The target is a dirigent protein 1-like sequence from Typha, the cattail. Its binding site is a mostly nonpolar surface of strands and loops, where methionine, leucine, alanine and proline side chains sit beside backbone groups available for hydrogen bonding.

Target sequence: MASISPIANLFFSFFFFFFFSSSSSFSSTYAYSTTIREPNNLPKEKMTHLHFFFHEIMAGPNATGAAVVMPPNEGSPFGGIGIVDDMIREGPETDSKLIGKCQGITFIANMEELEFTTLLNFALIDGEFAGSSLQVFGKARLGTIIERPVIGGTGEFRMARGYTISKMVATTAPELLILEYDVYVWHY

The starting design, a 68-residue minibinder: DDDEKEELLKLLANVQKYFKDVIQKLLEKLDKLDDDDPDDTEKAKRKIGFLRFIYKLLLQGLLDLIFN

Computed backbone of the complex, before any changes:
Amino acid sequence: MASISPIANLFFSFFFFFFFSSSSSFSSTYAYSTTIREPNNLPKEKMTHLHFFFHEIMAGPNATGAAVVMPPNEGSPFGGIGIVDDMIREGPETDSKLIGKCQGITFIANMEELEFTTLLNFALIDGEFAGSSLQVFGKARLGTIIERPVIGGTGEFRMARGYTISKMVATTAPELLILEYDVYVWHY
Amino acid sequence: DDDEKEELLKLLANVQKYFKDVIQKLLEKLDKLDDDDPDDTEKAKRKIGFLRFIYKLLLQGLLDLIFN
């Protein structure tokens, strides 16, 4: 049995170690972010005008809103919070085509005047924007012309900005709240 | 214009009657609940508070439509 020389063992061990050390130095790492300065691949911005009717059933067995936090002081609505799951329709008629949902919170943040503050998601289920949504935050005083900004969007409305104009319209039933909306949204 | 205002006044009267009747029925239900069912009592109180809140907002809105 011929023994391997101590020098041959050292050289073989050194070569093997160096070879594997070199391959391990090429291991990749993950990074959670990449920044692209001045991106040039965005589509041209476009403006979309939407016109629709918001329907809320405010009372009765089919009410679409619920109070979840009561006002802290008797006789004042200040601090009251509700949630809504309301319909978006093509027209003011209760049997007009359902094209979306308006879901979110409404609350009274004005100690002196009676008005909503609203945080709403307009989710479209019909037409070319089906599966897309708009986010709207702002004050709504019923009986006035109500302006609220579009603060974002999803799907076709990603990165959206714009505004909504809405107004209360007369209804055929006392439990219905119907708002006519014009939405002007800039998106890509 | 006068026809639209007359329709809005009729709607205002209907809203007043409807919400007063609904709230009254819930107040009668609340009076009949005993305290050993606190979840149902709390639900009834929340519904009454919500309806009073919504009723005030609707009345304000209709008055603004009629007179502004």

Nothing here is measured: the structures are predicted, and each effect rests on a model's rating of the interface.

The binder meets the site with two helices. The first runs along the target loop from Ala170 to Glu175 and reaches Ala59. The second crosses a broader patch that includes target Met58, Met70, Ile108, Leu114, Phe116 and Met168. Each design below is made from, and compared with, the best one so far, called the reference. At first, that is the starting design.

The first design makes the edit Y18Q in the first helix, and it is predicted to bind worse. Binder Tyr18 rests against target Pro174 and Glu175, whereas the glutamine version cannot be placed on the target with confidence. Aromatic rings often stack well against proline, and a flexible, polar glutamine is probably a poor substitute for that flat face.

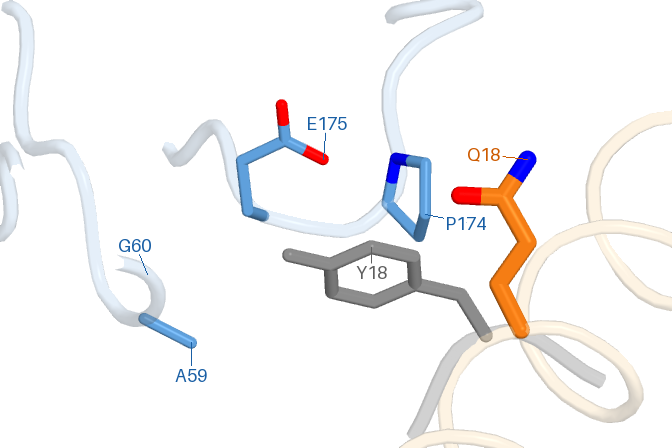
Y18Q beside target Ala59, Gly60, Pro174 and Glu175, with the old side chain in gray, the new one in orange and target residues in blue. The close-ups each come from a single predicted structure, whose polar contacts are dashed; the text counts only contacts that most of the models share.

At the same position, Y18L gives a predicted loss. Leucine offers target Pro174 a nonpolar partner, yet no reliable binding arrangement emerges. Taken with the glutamine result, this suggests that the size or shape of tyrosine matters, and that being greasy is not enough. Tyr18 stays.

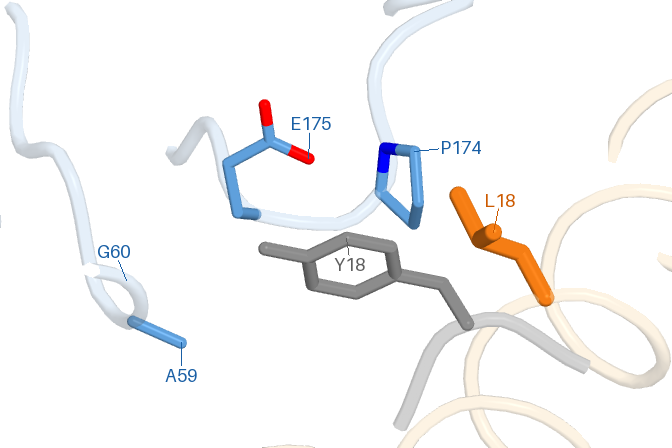
Y18L with target Ala59, Gly60, Pro174 and Glu175.

In the second helix, F50R is expected to hurt. Binder Phe50 lies against target Ala66 and Ala67, and with arginine the binder's placement becomes uncertain. A likely difficulty is that these small nonpolar side chains offer nothing to compensate a positive charge for the water it would shed.

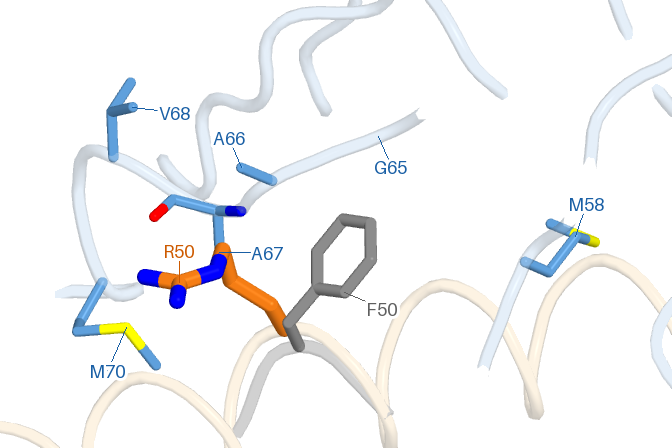
F50R, overlaid on the earlier design's pose, near target Met58, Ala66, Ala67 and Met70.

K45M, also in the second helix, is predicted to bind worse. Binder Lys45 has no consistent partner on the target, and the methionine design yields no trustworthy arrangement to inspect. The contacts do not explain this loss, and the starting design remains the reference.

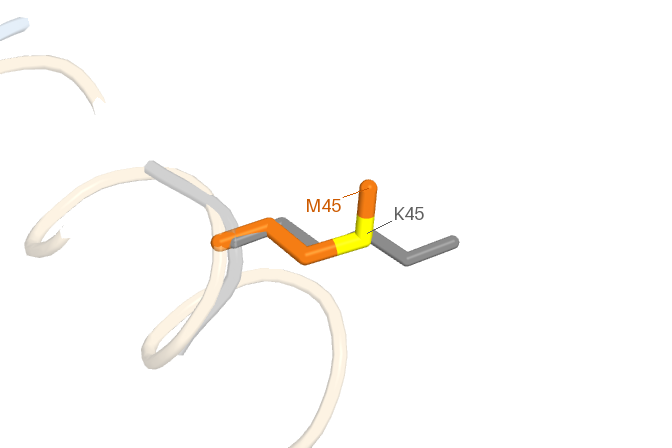
K45M, overlaid on the earlier design's pose, with no target residue near enough to draw.

Further along that helix, L57M leaves predicted binding about the same. Binder Leu57 nestles among target Ile108, Leu114 and Phe116. Methionine keeps the latter two and trades Ile108 for Glu115. This looks like an even exchange between nonpolar side chains of similar bulk, and the reference keeps its leucine.

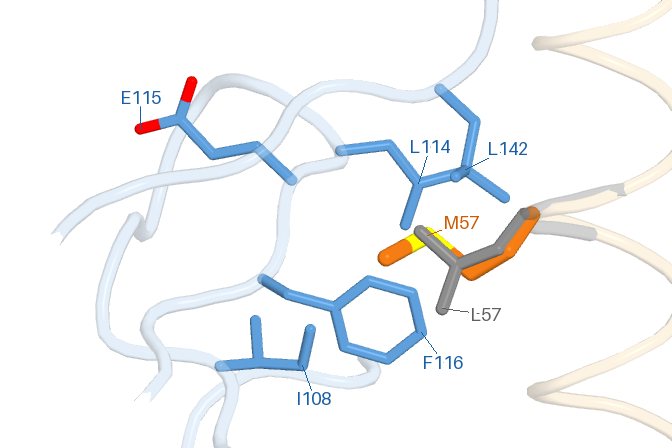
L57M among target Ile108, Leu114, Glu115, Phe116 and Leu142.

Back in the first helix, L11Y brings a large predicted gain. Binder Leu11 contacts only target Ala170. Tyrosine spreads across Met168, Ala170 and Thr171 and forms a hydrogen bond to the backbone of target Leu176. Its ring appears to cover more of the surface while its hydroxyl supplies a directional anchor. Elsewhere, binder Leu58 loses its contact with target Met58, but the balance is still strongly favorable. This design becomes the reference.

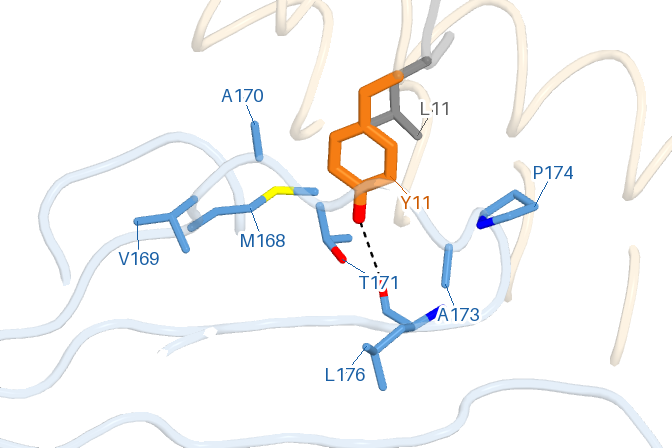
L11Y with target Met168, Ala170, Thr171 and Leu176.

N68Q, at the binder's C-terminal tip, makes no appreciable difference to predicted binding. Asn68 has no lasting contact with the target, and the longer glutamine only grazes target Gly143. Extending the same amide by one carbon probably buries too little to matter, and the edit is not kept.

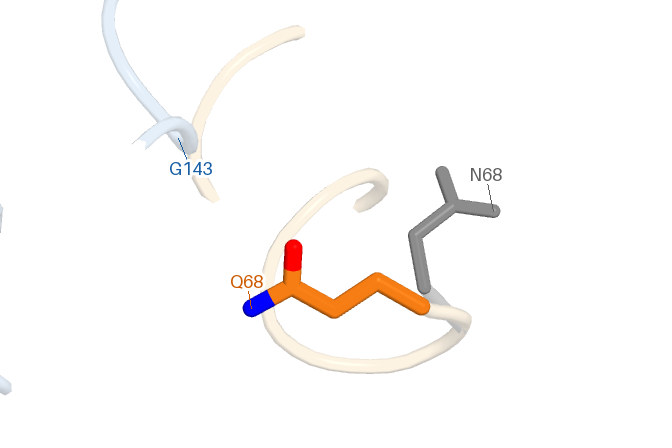
N68Q next to target Gly143.

The next design tries Y11F, and the result is a large predicted loss. Phenylalanine keeps the ring that lay across target Met168, Ala170 and Thr171, but its side chain cannot hydrogen bond to the Leu176 backbone, and the binder no longer docks convincingly. Since only the hydroxyl is removed, that bond is probably central to tyrosine's advantage. The original leucine did dock without a hydroxyl, so the larger ring may suit this spot only when its tip is anchored. Tyr11 is retained.

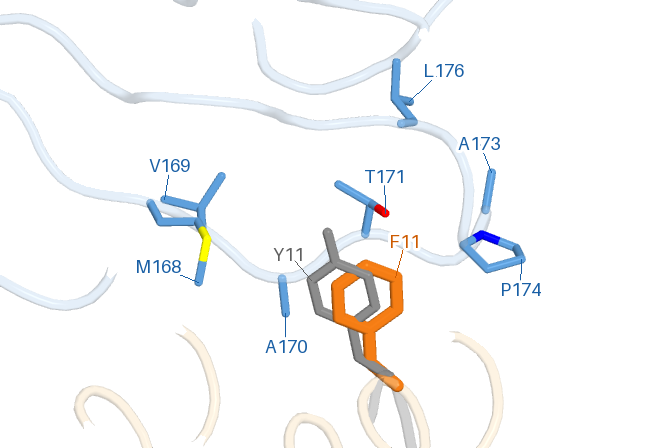
Y11F with target Met168, Ala170, Thr171 and Leu176.

R46F and F50A, made together one turn apart on the second helix, are expected to help. Binder Arg46 only brushes target Met70, while Phe46 settles against Ala67, Val68 and Met70, a nonpolar stretch well suited to a ring. Meanwhile, binder Phe50 gives up its firm contact with target Ala67, and Ala50 makes only light contact with Ala67 and Met70. In effect, the aromatic group moves one turn along the helix, and the small alanine may leave it room. Neither edit is tested alone, so the credit belongs to the pair, and both enter the reference.

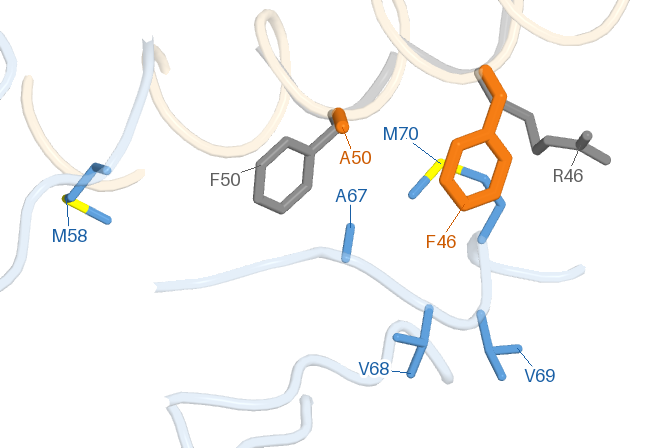
R46F and F50A facing target Met58, Ala67, Val68, Val69 and Met70.

On this updated reference, Y18L is predicted to bind far worse. Replacing the ring that rests on target Pro174 and Glu175 again leaves the complex poorly defined. The improvements elsewhere apparently do not make binder Tyr18 dispensable.

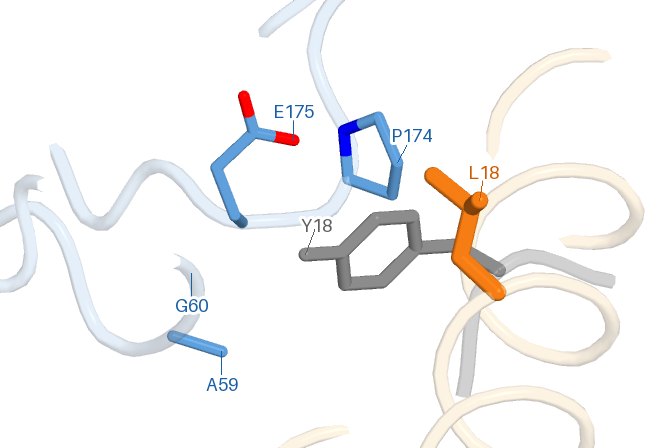
Y18L near target Ala59, Gly60, Pro174 and Glu175.

Combining F53Y and L62F in the second helix produces a large predicted loss. In the reference, binder Phe53 sits against target Pro77 and Ile108, and binder Leu62 meets target Met168. The edited design has no dependable placement. The added hydroxyl might be stranded in nonpolar surroundings, or the new ring at position 62 might crowd Met168, but the two effects cannot be separated. Both edits are dropped.

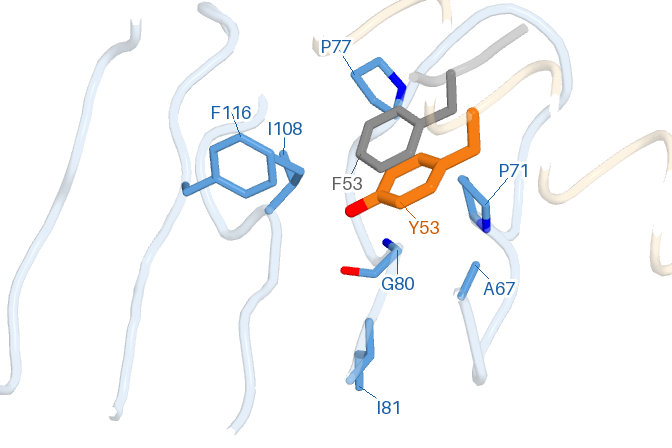
F53Y among target Pro77, Ile81, Ile108 and Phe116.

L51F, on the same helix, is expected to hurt considerably. Binder Leu51 makes only glancing contact with target Ala59 in the reference, and with phenylalanine the model is unsure where the binder belongs. A light contact need not mean there is space to fill. The rigid ring may simply not fit, though the contacts alone do not establish that.

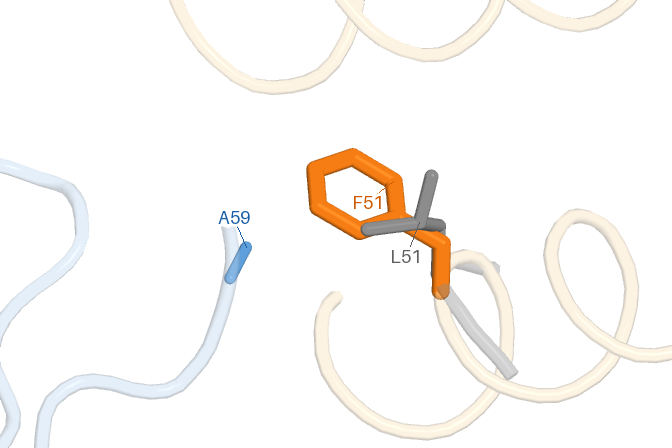
L51F beside target Ala59.

With F19E in the first helix, the design is predicted to bind much worse. Binder Phe19 covers target Ala59, and the glutamate version finds no convincing fit. Glutamate removes a broad nonpolar surface and would put a negative charge beside a methyl group, and either change could account for the loss.

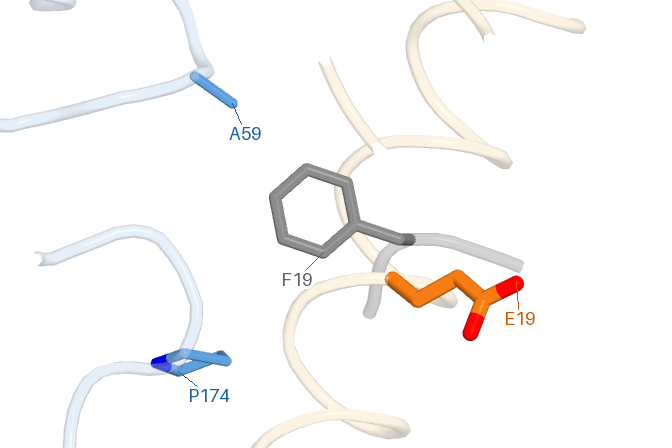
F19E, overlaid on the earlier design's pose, with target Ala59 and Pro174.

Q60V, in the second helix, leads to a large predicted loss. Binder Gln60 does two jobs at target Leu114, leaning against the residue and hydrogen bonding to its backbone. With valine, the binding geometry is uncertain. Valine is shorter, has no side-chain group for that bond and is less comfortable in a helix, all plausible reasons why glutamine is favored.

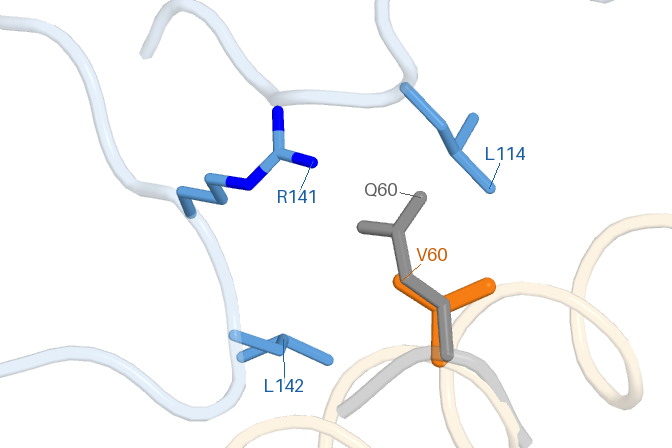
Q60V, overlaid on the earlier design's pose, near target Leu114, Arg141 and Leu142.

The first-helix edit V15T is expected to hurt. Binder Val15 fits against target Pro174, whereas threonine only skims it. The two side chains have nearly the same shape, so swapping a methyl for a hydroxyl seems to weaken a useful nonpolar contact. There are distant changes too: binder Leu51 and Leu57 gain contacts with target Ala59 and Ile108, respectively, while binder Asp64 loses a salt bridge to target Arg141. The loss may therefore not be purely local. Val15 stays.

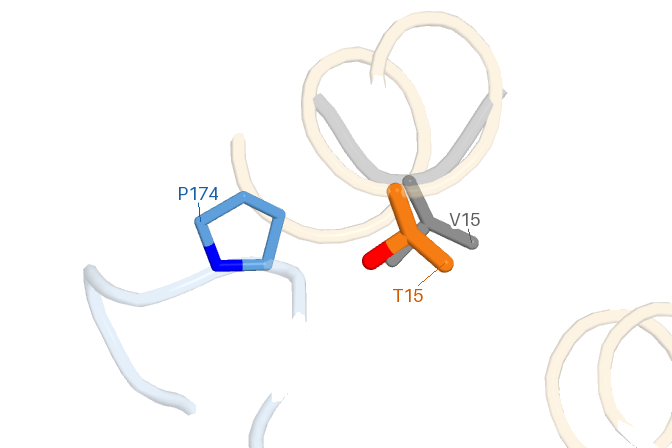
V15T next to target Pro174.

G61A, in the second helix, gives a predicted gain. Binder Gly61 is only in faint contact with target Leu142, Gly143 and Met168, while alanine's methyl group tucks against Leu142 and Met168. Nearby, binder Phe53 picks up target Leu114 and Phe116, and binder Leu57 reaches target Leu142. Contacts from binder Leu8 to target Ala170 and from binder Asp64 to target Gly143 drop away. The methyl probably fills a small gap, and alanine also favors a helix more than glycine does. This design is the new reference.

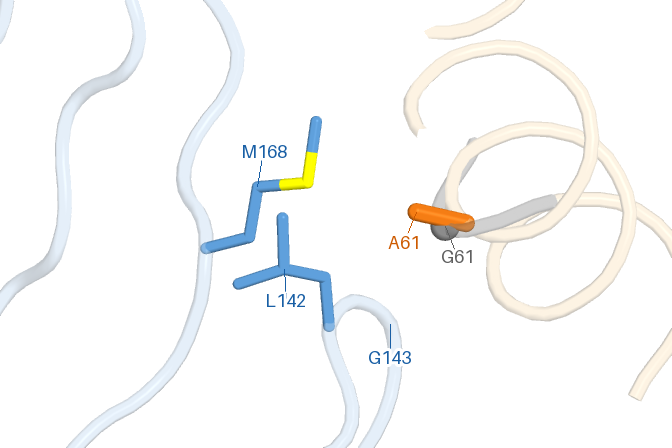
G61A with target Leu142, Gly143 and Met168.

One turn away, L57H is predicted to bind far worse. Binder Leu57 now contacts target Leu114, Phe116 and Leu142, and histidine keeps only the first two. Binder Gln60 also loses its hydrogen bond to the target Leu114 backbone, binder Phe53 parts from that same leucine, and binder Tyr11 parts from target Met168. Methionine was tolerated here in an earlier reference, so this patch seems to accept a pliable nonpolar chain much more readily than a polar ring. The edit is discarded.

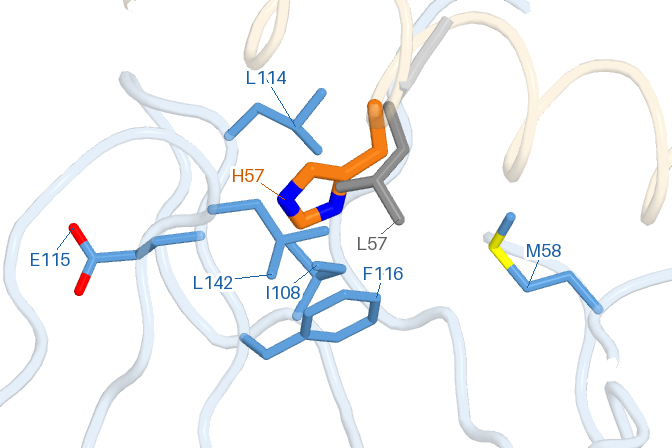
L57H among target Ile108, Leu114, Phe116 and Leu142.

Near the start of the first helix, E7K is predicted to bind better. Both the old glutamate and the new lysine merely brush target Ala170, although neighboring binder Leu8 regains its contact with that alanine. Reversing the charge may subtly change how the helix sits, but no new salt bridge to the target appears, and the contacts at position 7 do not explain the gain. The edit is kept.

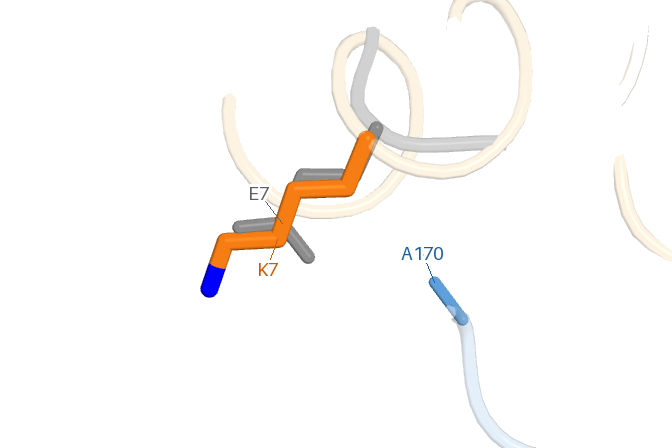
E7K beside target Ala170.

That design is the best overall. It carries E7K, L11Y, R46F, F50A and G61A, has a confidently modelled interface, and is predicted to bind far better than the start.

Final sequence: DDDEKEKLLKYLANVQKYFKDVIQKLLEKLDKLDDDDPDDTEKAKFKIGALRFIYKLLLQALLDLIFN

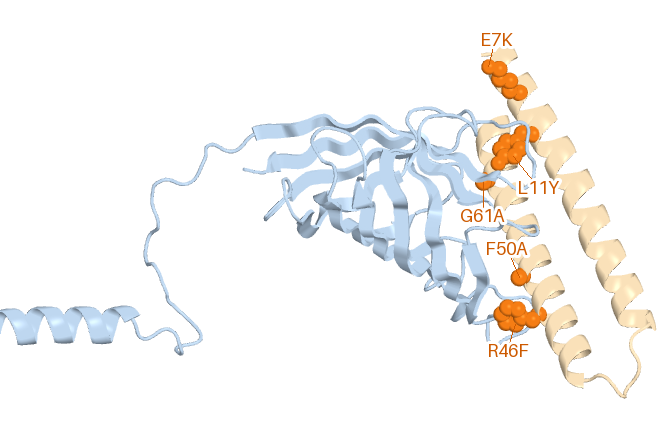
The whole final complex, with the target in pale blue, the binder in pale orange and the side chains that differ from the start as orange spheres.

For this target, the predictions favor a broad nonpolar face secured by hydrogen bonds to the target's backbone. On the binder's first helix, that means tyrosine at position 11, covering target Met168, Ala170 and Thr171 and bonding to Leu176. Binder Val15 and Tyr18 meet target Pro174, and binder Phe19 covers target Ala59. In the final model, binder Asn14 adds a bond to the backbone of target Thr172, though no edit tests it. Lysine is preferred to glutamate at position 7, for unclear reasons.

On the second helix, the predictions favor binder Phe46 paired with a small Ala50 opposite target Ala67 to Met70. They also favor nonpolar side chains at positions 53 and 57 against target Leu114 and Phe116, glutamine at 60 to bond with the Leu114 backbone, and alanine at 61 against target Leu142 and Met168. Binder Ile54 and Leu58 cover target Met58, and binder Leu62 and Leu65 complete the face at target Met168.

The changes to avoid, by these predictions, are putting charged or polar side chains into nonpolar contacts, as at binder positions 15, 19, 50 and 57, removing the hydrogen-bonding groups at 11 and 60, and giving up the ring at 18. Extra bulk is also disfavored in L51F and in the combination of F53Y with L62F, and binder Lys45 is preferred to methionine even without a steady partner on the target.